# Reshaping an antibody against a Poribacteria Rrf2 regulator

The target was an Rrf2 family transcriptional regulator from Poribacteria bacterium: MGGTQMHLSAKLKYALCAMLELGLQHRNQFISVTTLSEKRSIPGPFLEKLLLELKRAGLTVSRRGPDGGYSLALPPDEIRIGDIFTAVDGPVNFSEGFELQESSEICGFFAELEQEVRDVLNTKTLHELCCHARKIKRLPQPTHSHPFSI

The starting antibody Fv, numbered sequentially along each chain: VH: QVQLQESGPGLVKPSETLSLTCTVSGYPMGPAFSYGWIRQPPGKGLEWIGSIRRNGSTSYNPSLKTRVTISVDTSKNQFSLKLSSVTAADTAVYYCARGWPYSSGGGYYLDEDNHIWGQGTMVTVSS VL: QSALTQPPSASGSPGQSVTISCTGTSSDVRDLNSVSWYQQHPGKAPKLMIYEYNRRASGVPDRFSGSKSGNTASLTVSGLQAEDEADYYCSSSLGDGRLVFGGGTKLTVL

The two are predicted to dock like this:
């Protein structure tokens, strides 16, 4: 009924923002949920759940105490963008729309296409996203710039 | 939920190579996890053999290091153990496991979600 | 030679408390913050009971607790029940990504 568009879910957009902020920190520096929530304008309770999912996927670590919070589990160049997708939204799934048709020819073709998209996402790293974000901060920008415009 | 399952021959002749595969299911192999092999000879304790990360980085028990190779195939969500030149002393239950060992200098600690064990497979070295 | 030493056996009567020690041979064990405790019943894989020396794994009863002092970590089982009869192993990182297990302790419920 309504239009179906290929776009990032709100949860995935927040996950990418959170991971970007963690990737821009000094290595092994922990940032509190409150500070991260404020910096990236992510609702605190939602961010807590999101960081737990990222931790379960092996992308973040946490530490208790006054200097605690969250940090990346790996250097940004070892974290694939596809890992972030899988952690919060699961793999790319084109075939959901084709279950209604139940055509094996179409399902097989889009299953192969899904794999190709997953492969491309796995060739990109959080480091590349961080580098892109740093370039934007150094250049004059319009007042409205979307960090994840595709 | 993540599950680990060992597979491979249960019987190996002396001087040959023991070869096992662990298949990770329910969740893709994560980049920060350590995937490892532990063995237990009958009636004896647990011995860590070694581990590998998804990027191929390995760590081995020094007492076995000259005979052990651990490898990973991320496209199949599998990692493997090869132990060469086996003797009767290598007869044991072999477990695969997912953990996240403490890294030097940083103090990352494993929680319960990072400690997942396979059911184990008995490998007998018979002469 | 293991870098972690456990007593080979321990015992107690139902309802009592038993403590199992796990002592580092200081040169190879950096600290005991990464100590884990595993329970193993005969014919089964080890089950994680305690991680980060004092945190209980999900589903582990409150009567299992962990602690450390000096170069010794301890597992305490209070309110001992027949089902607690098993082998118990400690483990620790060596600080360079290697893992070590203690020799194990057979806990008998009398």
């Amino acid at each position: 009924m309504g239009g179906t568009q290929m776009h990032l879910s709100a949860k995935l957009k927040y996950a990418l923002c959170a991971m970007l902020e963690l990737g821009l920190q000094h290595r092994n520096q922990f940032i509190s949920v409150t500070t991260l929530s404020e910096k990236r304008s992510i609702p605190g309770p939602f961010l807590e759940k999101l960081l737990l999912e990222l931790k379960r996927a092996g992308l973040t670590v946490s530490r208790r105490g006054p200097d605690g919070g969250y940090s990346l589990a790996l250097p940004p160049d070892e974290i694939r963008i596809g890992d972030i997708f899988t952690a919060v939204d699961g793999p790319v799934n084109f075939s959901e729309g084709f279950e209604l048709q139940e055509s094996s020819e179409i399902c097989g073709f889009f299953a192969e296409l899904e794999q190709e998209v997953r492969d491309v996402l796995n060739t990109k790293t959080l480091h590349e996203l961080c580098c892109h974000a740093r370039k934007i901060k150094r250049l004059p920008q319009p007042t409205h710039s979307h960090p994840f415009s595709i | 939920q993540v599950q680990l399952q060992e597979s491979g021959p249960g019987l190996v002749k002396p001087s040959e190579t023991l070869s096992l595969t662990c298949t990770v299911s329910g969740y893709p192999m994560g980049p920060a996890f350590s995937y490892g092999w532990i063995r237990q000879p009958p009636g004896k304790g647990l011995e860590w053999i070694g581990s590998i990360r998804r990027n191929g980085s390995t760590s081995y028990n020094p007492s076995l290091k000259t005979r052990v190779t651990i490898s990973v195939d991320t496209s199949k969500n599998q990692f493997s153990l090869k132990l060469s030149s086996v003797t009767a002393a290598d007869t044991a239950v072999y477990y695969c496991a997912r953990g996240w060992p403490y890294s030097s200098g940083g103090g990352y600690y494993l929680d319960e979600d990072n400690h997942i064990w396979g059911q184990g497979t008995m490998v007998t070295v018979s002469s | 030679q293991s870098a972690l030493t456990q007593p080979p056996s321990a015992s107690g009567s139902p309802g009592q408390s038993v403590t199992i020690s796990c002592t580092g041979t200081s040169s190879d064990v950096r600290d005991l913050n990464s100590v884990s405790w595993y329970q193993q019943h005969p014919g089964k894989a080890p089950k994680l009971m305690i991680y980060e020396y004092n945190r209980r794994a999900s589903g582990v009863p409150d009567r299992f607790s962990g602690s450390k002092s000096g170069n010794t970590a301890s597992l305490t089982v209070s309110g001992l029940q027949a089902e607690d009869e098993a082998d118990y192993y400690c483990s620790s990182s060596l600080g360079d990504g290697r893992l070590v297990f203690g020799g194990g302790t057979k806990l008998t419920v009398l």

All the structures and effects described here came from computer models, and none was checked by experiment.

## The heavy-chain CDR-H2 loop

The first mutant paired heavy-chain R54Y with G107H and scored below the starting design. R54 had formed a salt bridge with target D83, despite lying near the positive target R80, while G107 had no lasting contact. The mutant could not be placed reliably on the target. Losing the bridge was a plausible cause, though the two swaps could not be separated here.

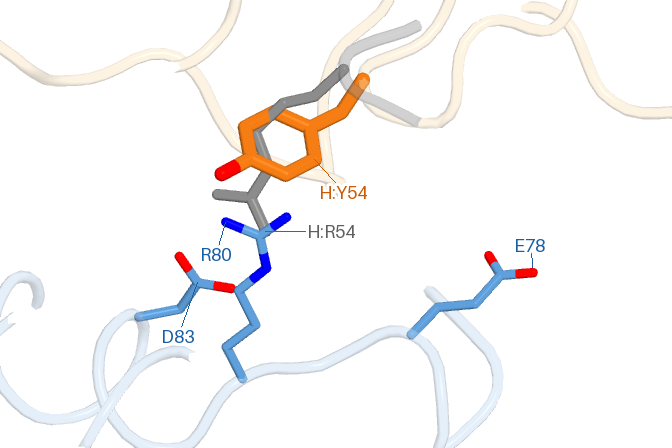
Heavy-chain R54Y is overlaid on the earlier pose near target E78, R80 and D83, with the old side chain gray, the new one orange and target residues blue. These views use one predicted model apiece and draw its polar contacts as dashes; only those that persist from model to model count as bonds in the text.

Heavy-chain R53I was disfavored by the calculation. The arginine had only grazed target L74, and isoleucine might seem a natural partner for a leucine, but the model found no convincing arrangement. That faint contact did little to explain the result, and the starting design remained the template.

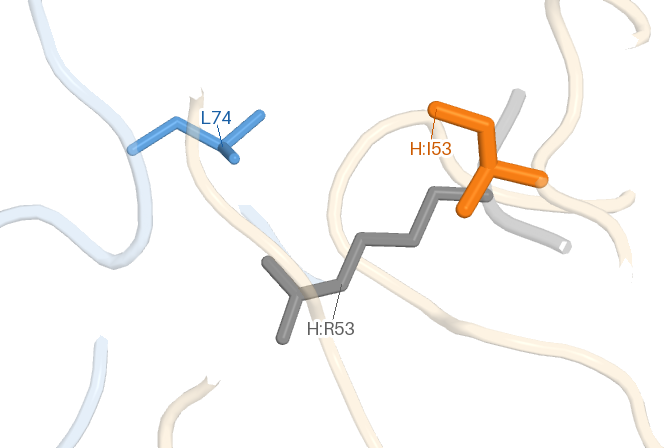
Heavy-chain R53I is shown beside target L74.

## Where CDR-H3 and CDR-H1 met the target

Heavy-chain S103Y and H115N together were predicted to strengthen binding. S103 had made no steady contact, whereas the tyrosine lay against target R27, N28, A73, L74 and P75. A broad ring can cover a surface that serine cannot reach, which suggested a reason for the gain. Position 115 had no stable contact before or after, but neither swap was tried alone, so the credit stayed shared. Both entered the template.

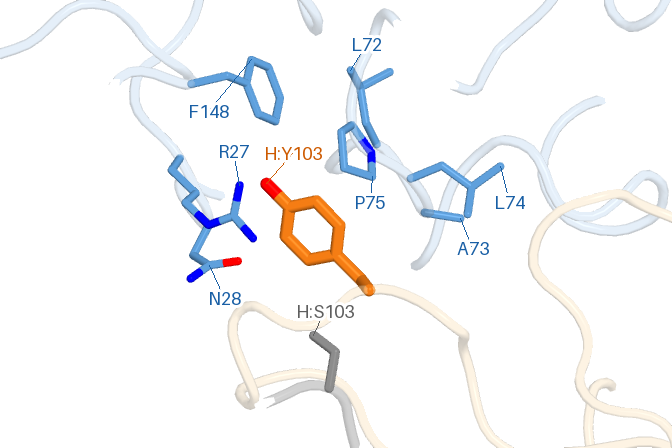
Heavy-chain S103Y is shown near target R27, N28, A73, L74 and P75, with the old binder laid onto the new pose.

With heavy-chain A32K and G105D, the mutant scored far below the template. A32 had nestled against target G58, A73 and L74, and the backbone of G105 had hydrogen-bonded to target N28. No dependable pose emerged. A long, charged lysine may have crowded the first site, or aspartate may have restricted a loop that needed glycine's flexibility.

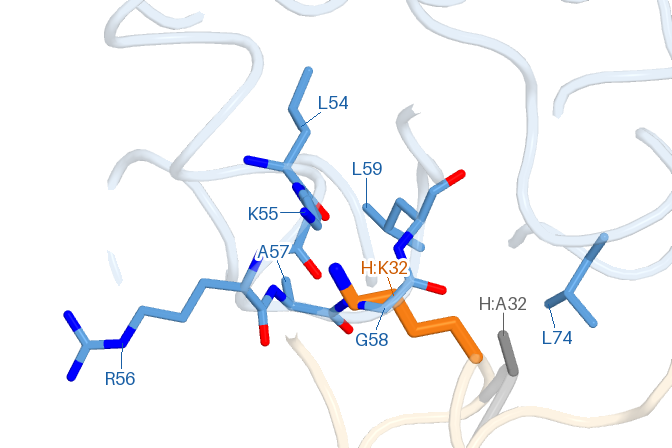
Heavy-chain A32K is overlaid on the earlier pose near target A57, G58, L59 and L74.

The calculation strongly disfavored heavy-chain F33Y combined with light-chain Y51F. Heavy-chain F33 had rested on target A57 and G58, while light-chain Y51, a framework residue, had just brushed target R64. The mutant's position was uncertain. One swap added a hydroxyl and the other removed one, and either could have upset the fit.

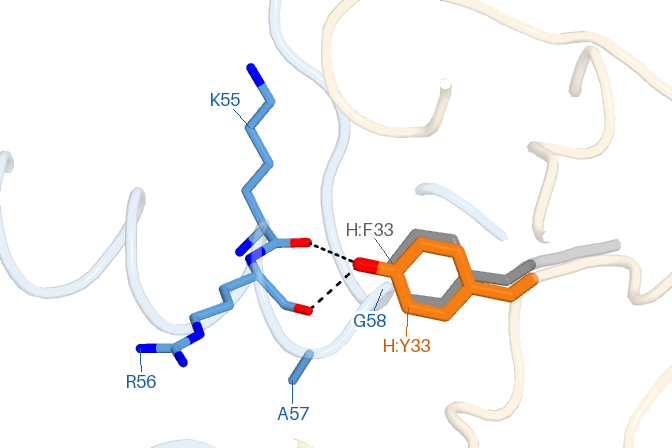
Heavy-chain F33Y is shown with target K55, R56, A57 and G58.

Heavy-chain Y102L scored below the template. The tyrosine had made only slight contact with target L74, and with leucine the model could not settle on a complex. The ring may have helped shape CDR-H3, but its target contacts did not account for the loss.

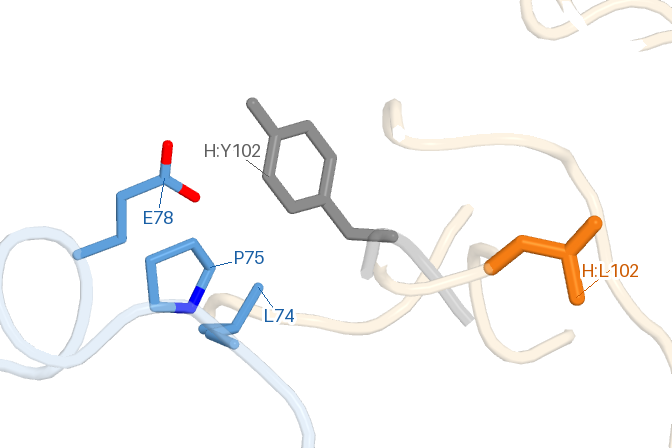
Heavy-chain Y102L is overlaid on the earlier pose beside target L74, P75 and E78.

On its own, heavy-chain F33T was predicted to weaken binding greatly. It replaced the ring lying across target A57 and G58 with a short, branched, polar side chain, and left no trustworthy pose. Alanine and glycine expose a shallow surface that a flat ring can cover well. Taken with the F33Y double mutant, this suggested a preference for an aromatic ring without a polar group, although only the threonine swap was isolated.

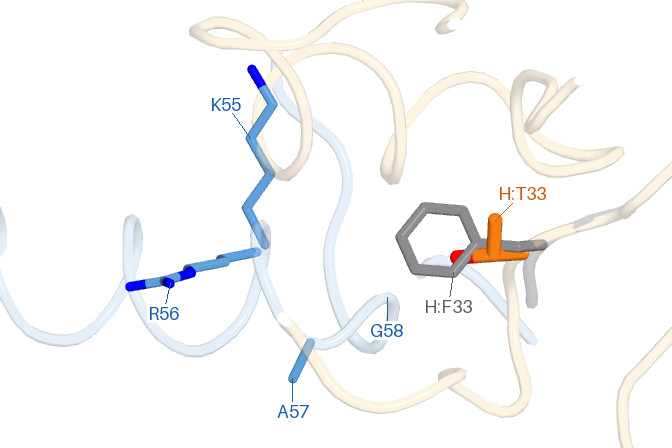
Heavy-chain F33T is overlaid on the earlier pose near target K55, R56, A57 and G58.

## Around the target's A57 and D83 helices

Heavy-chain R54Y, this time alone and on the updated template, scored far below it. Neutral tyrosine could not reproduce the salt bridge to target D83, and the antibody again lacked a reliable placement. Both mutants carrying this swap suggested that the bridge was worth more than any relief from repulsion by target R80.

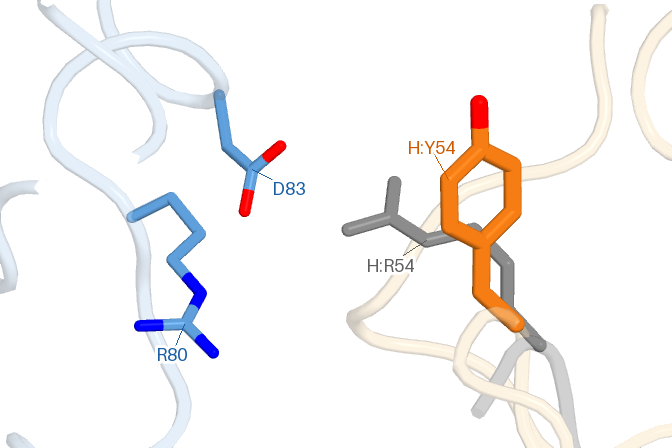
Heavy-chain R54Y is shown with target R80 and D83.

Heavy-chain Y27E was disfavored. The tyrosine had leaned on target A57, and the glutamate version yielded no well-defined complex. Although the positive target R56 lay nearby, a carboxylate was probably a poor substitute for a ring against alanine's methyl group.

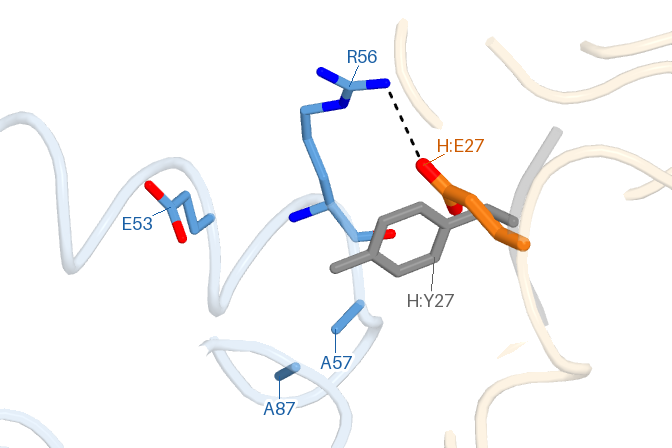
Heavy-chain Y27E is shown among target E53, R56, A57 and A87.

One position along, heavy-chain P28F scored above the template. Proline had scarcely reached target T86, but phenylalanine made firm contact with both T86 and A57. The larger ring appeared to span the two helices, covering nonpolar surface on each. This swap was carried forward.

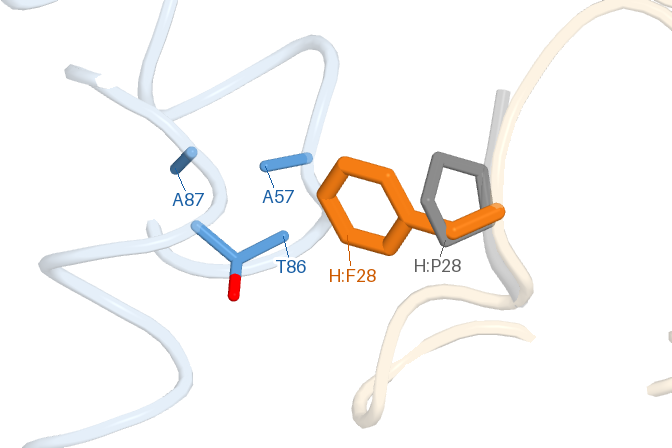
Heavy-chain P28F is shown with target A57, T86 and A87.

Combining heavy-chain Y27W and A32I was predicted to weaken binding sharply. In the template, Y27 sat against target R56 and A57, and A32 against target G58 and L74. Both swaps added bulk, and the mutant could not be positioned with any certainty. Crowding was a reasonable explanation, but it could have arisen at either site.

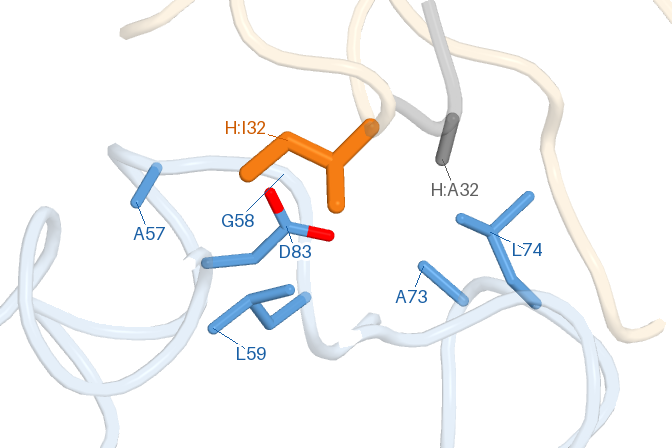
Heavy-chain A32I is shown near target A57, G58, L59, L74 and D83.

Heavy-chain A32G was strongly favored by the calculation and joined the template. Alanine's contacts with target G58 and L74 gave way to a hydrogen bond between the backbones of G32 and target G58. Elsewhere, heavy-chain D113 came to rest against target K55 and formed a salt bridge with it, while light-chain E52 gained a bridge to target R63.

Removing the methyl group may have let the backbones approach and the whole antibody settle differently. That reading also fitted the poor scores of the mutants with lysine or isoleucine here, though each had carried a second swap.

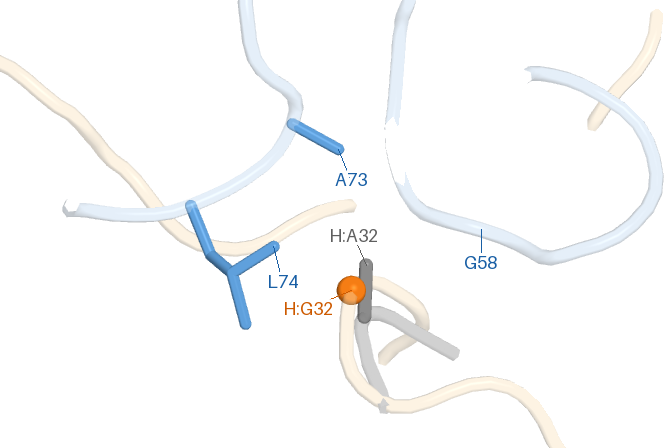
Heavy-chain A32G is shown beside target G58, A73 and L74.

## CDR-H3 near target K55, V61 and N28

The heavy-chain D111L mutant scored below this template. Aspartate had formed a salt bridge with target K55, whereas leucine only skimmed target V61. A backbone hydrogen bond between light-chain R56 and target R64 also disappeared. A marginal nonpolar contact apparently could not replace the charge pair.

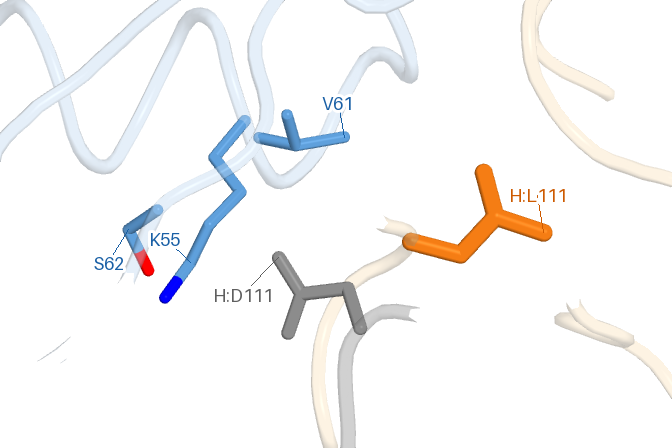
Heavy-chain D111L is shown with target K55, V61 and S62.

Heavy-chain P101L together with D111L was also disfavored. L111 now sat squarely on target V61, again without the K55 bridge, and L101 lightly touched target V61, A73 and L74, where proline had made no steady contact. Heavy-chain W100 gained contact with target K55, Y102 with target V61, and Y103 formed a backbone-to-backbone hydrogen bond with target A73. However, heavy-chain F28 left target A57, and D113 no longer lay against target K55. The new contacts seemed not to repay those losses.

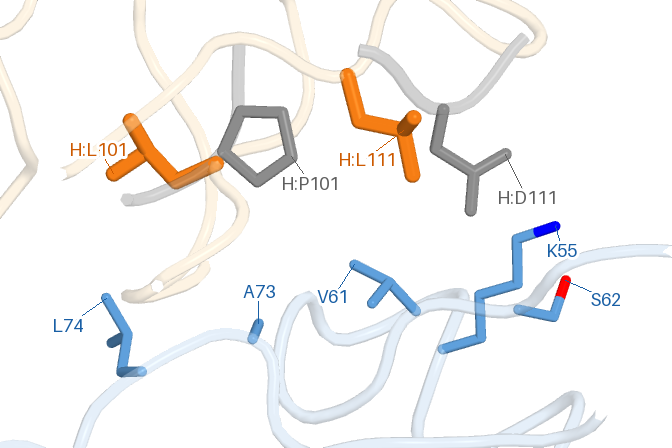
Heavy-chain D111L and P101L are shown near target K55, V61, A73 and L74.

Pairing heavy-chain W100R with D111L was predicted to weaken binding. W100 had no persistent contact in this template, while arginine hydrogen-bonded to the backbone of target T60 and lay against V61. L111 also met target V61, but its bridge to K55 was gone, as was the bond from light-chain R56 to target R64. All three D111L mutants thus pointed to the value of the acid, leaving the separate effects of W100R and P101L unknown.

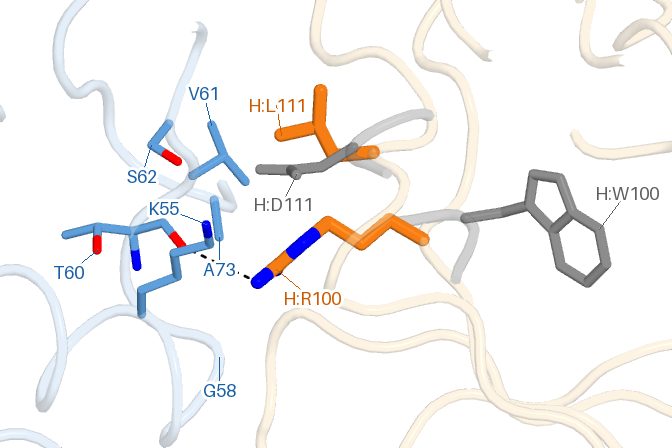
Heavy-chain W100R and D111L are shown with target K55, T60, V61 and S62.

Heavy-chain Y103F scored about level with the template and was not adopted. By this stage the tyrosine only brushed target R27, while phenylalanine rested on target L74 and P75. The hydroxyl seemed dispensable, and the added nonpolar contact brought no clear advantage.

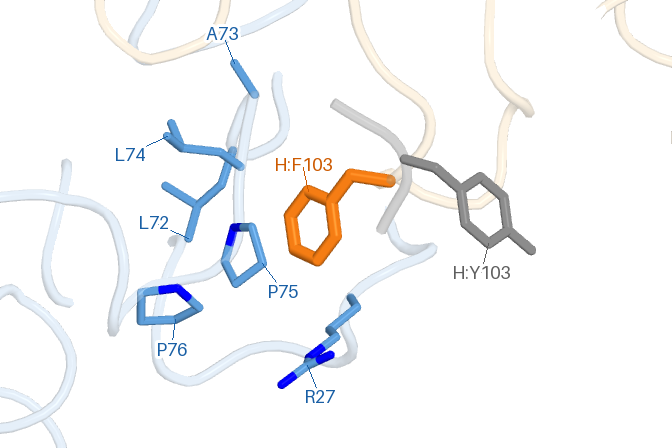
Heavy-chain Y103F is shown near target R27, A73, L74 and P75.

Heavy-chain S104D was neither favored nor disfavored, so serine stayed. S104 had hydrogen-bonded to target N28, and the aspartate mutant kept a link to N28 through a backbone hydrogen bond. One polar contact appeared to stand in for another, with no evident benefit from the charge.

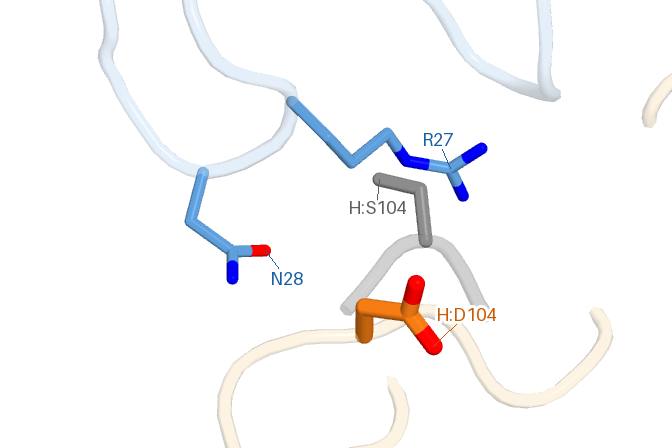
Heavy-chain S104D is shown with target R27 and N28.

## The interface as a whole

The best design carried heavy-chain P28F, A32G, S103Y and H115N: VH: QVQLQESGPGLVKPSETLSLTCTVSGYFMGPGFSYGWIRQPPGKGLEWIGSIRRNGSTSYNPSLKTRVTISVDTSKNQFSLKLSSVTAADTAVYYCARGWPYYSGGGYYLDEDNNIWGQGTMVTVSS VL: QSALTQPPSASGSPGQSVTISCTGTSSDVRDLNSVSWYQQHPGKAPKLMIYEYNRRASGVPDRFSGSKSGNTASLTVSGLQAEDEADYYCSSSLGDGRLVFGGGTKLTVL

It scored far above the starting antibody, although its modelled interface was only moderately confident.

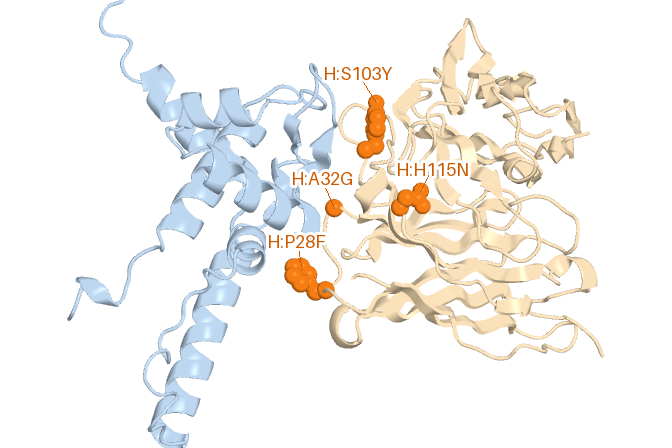
The final complex is shown with the target pale blue, the binder pale orange and the side chains that differ from the start as orange spheres.

Against this target, the predictions favored a close fit of CDR-H1 over target R56, A57 and G58. That meant aromatic rings at heavy-chain positions 27, 28 and 33, with F28 also reaching target T86, and glycine at 32 for a backbone hydrogen bond to target G58. In CDR-H3, either tyrosine or phenylalanine served at 103, and either serine or aspartate at 104 near target N28.

Around that patch, the calculation favored complementary charges, most clearly heavy-chain R54 against target D83 and heavy-chain D111 against target K55. The final model also paired heavy-chain R53, E112 and D113 with target E78, R64 and K55, respectively, and light-chain E52 and R55 with target R63 and D67. Of these additional positions, only heavy-chain 53 was varied, and arginine was preferred to isoleucine.

The predictions argued against replacing the rings at heavy-chain 27, 33 or 102 with the smaller side chains tried, and probably against any bulk at 32. They also disfavored giving up the salt bridge to target D83 or K55, even when the loss of the K55 bridge came with new nonpolar contacts.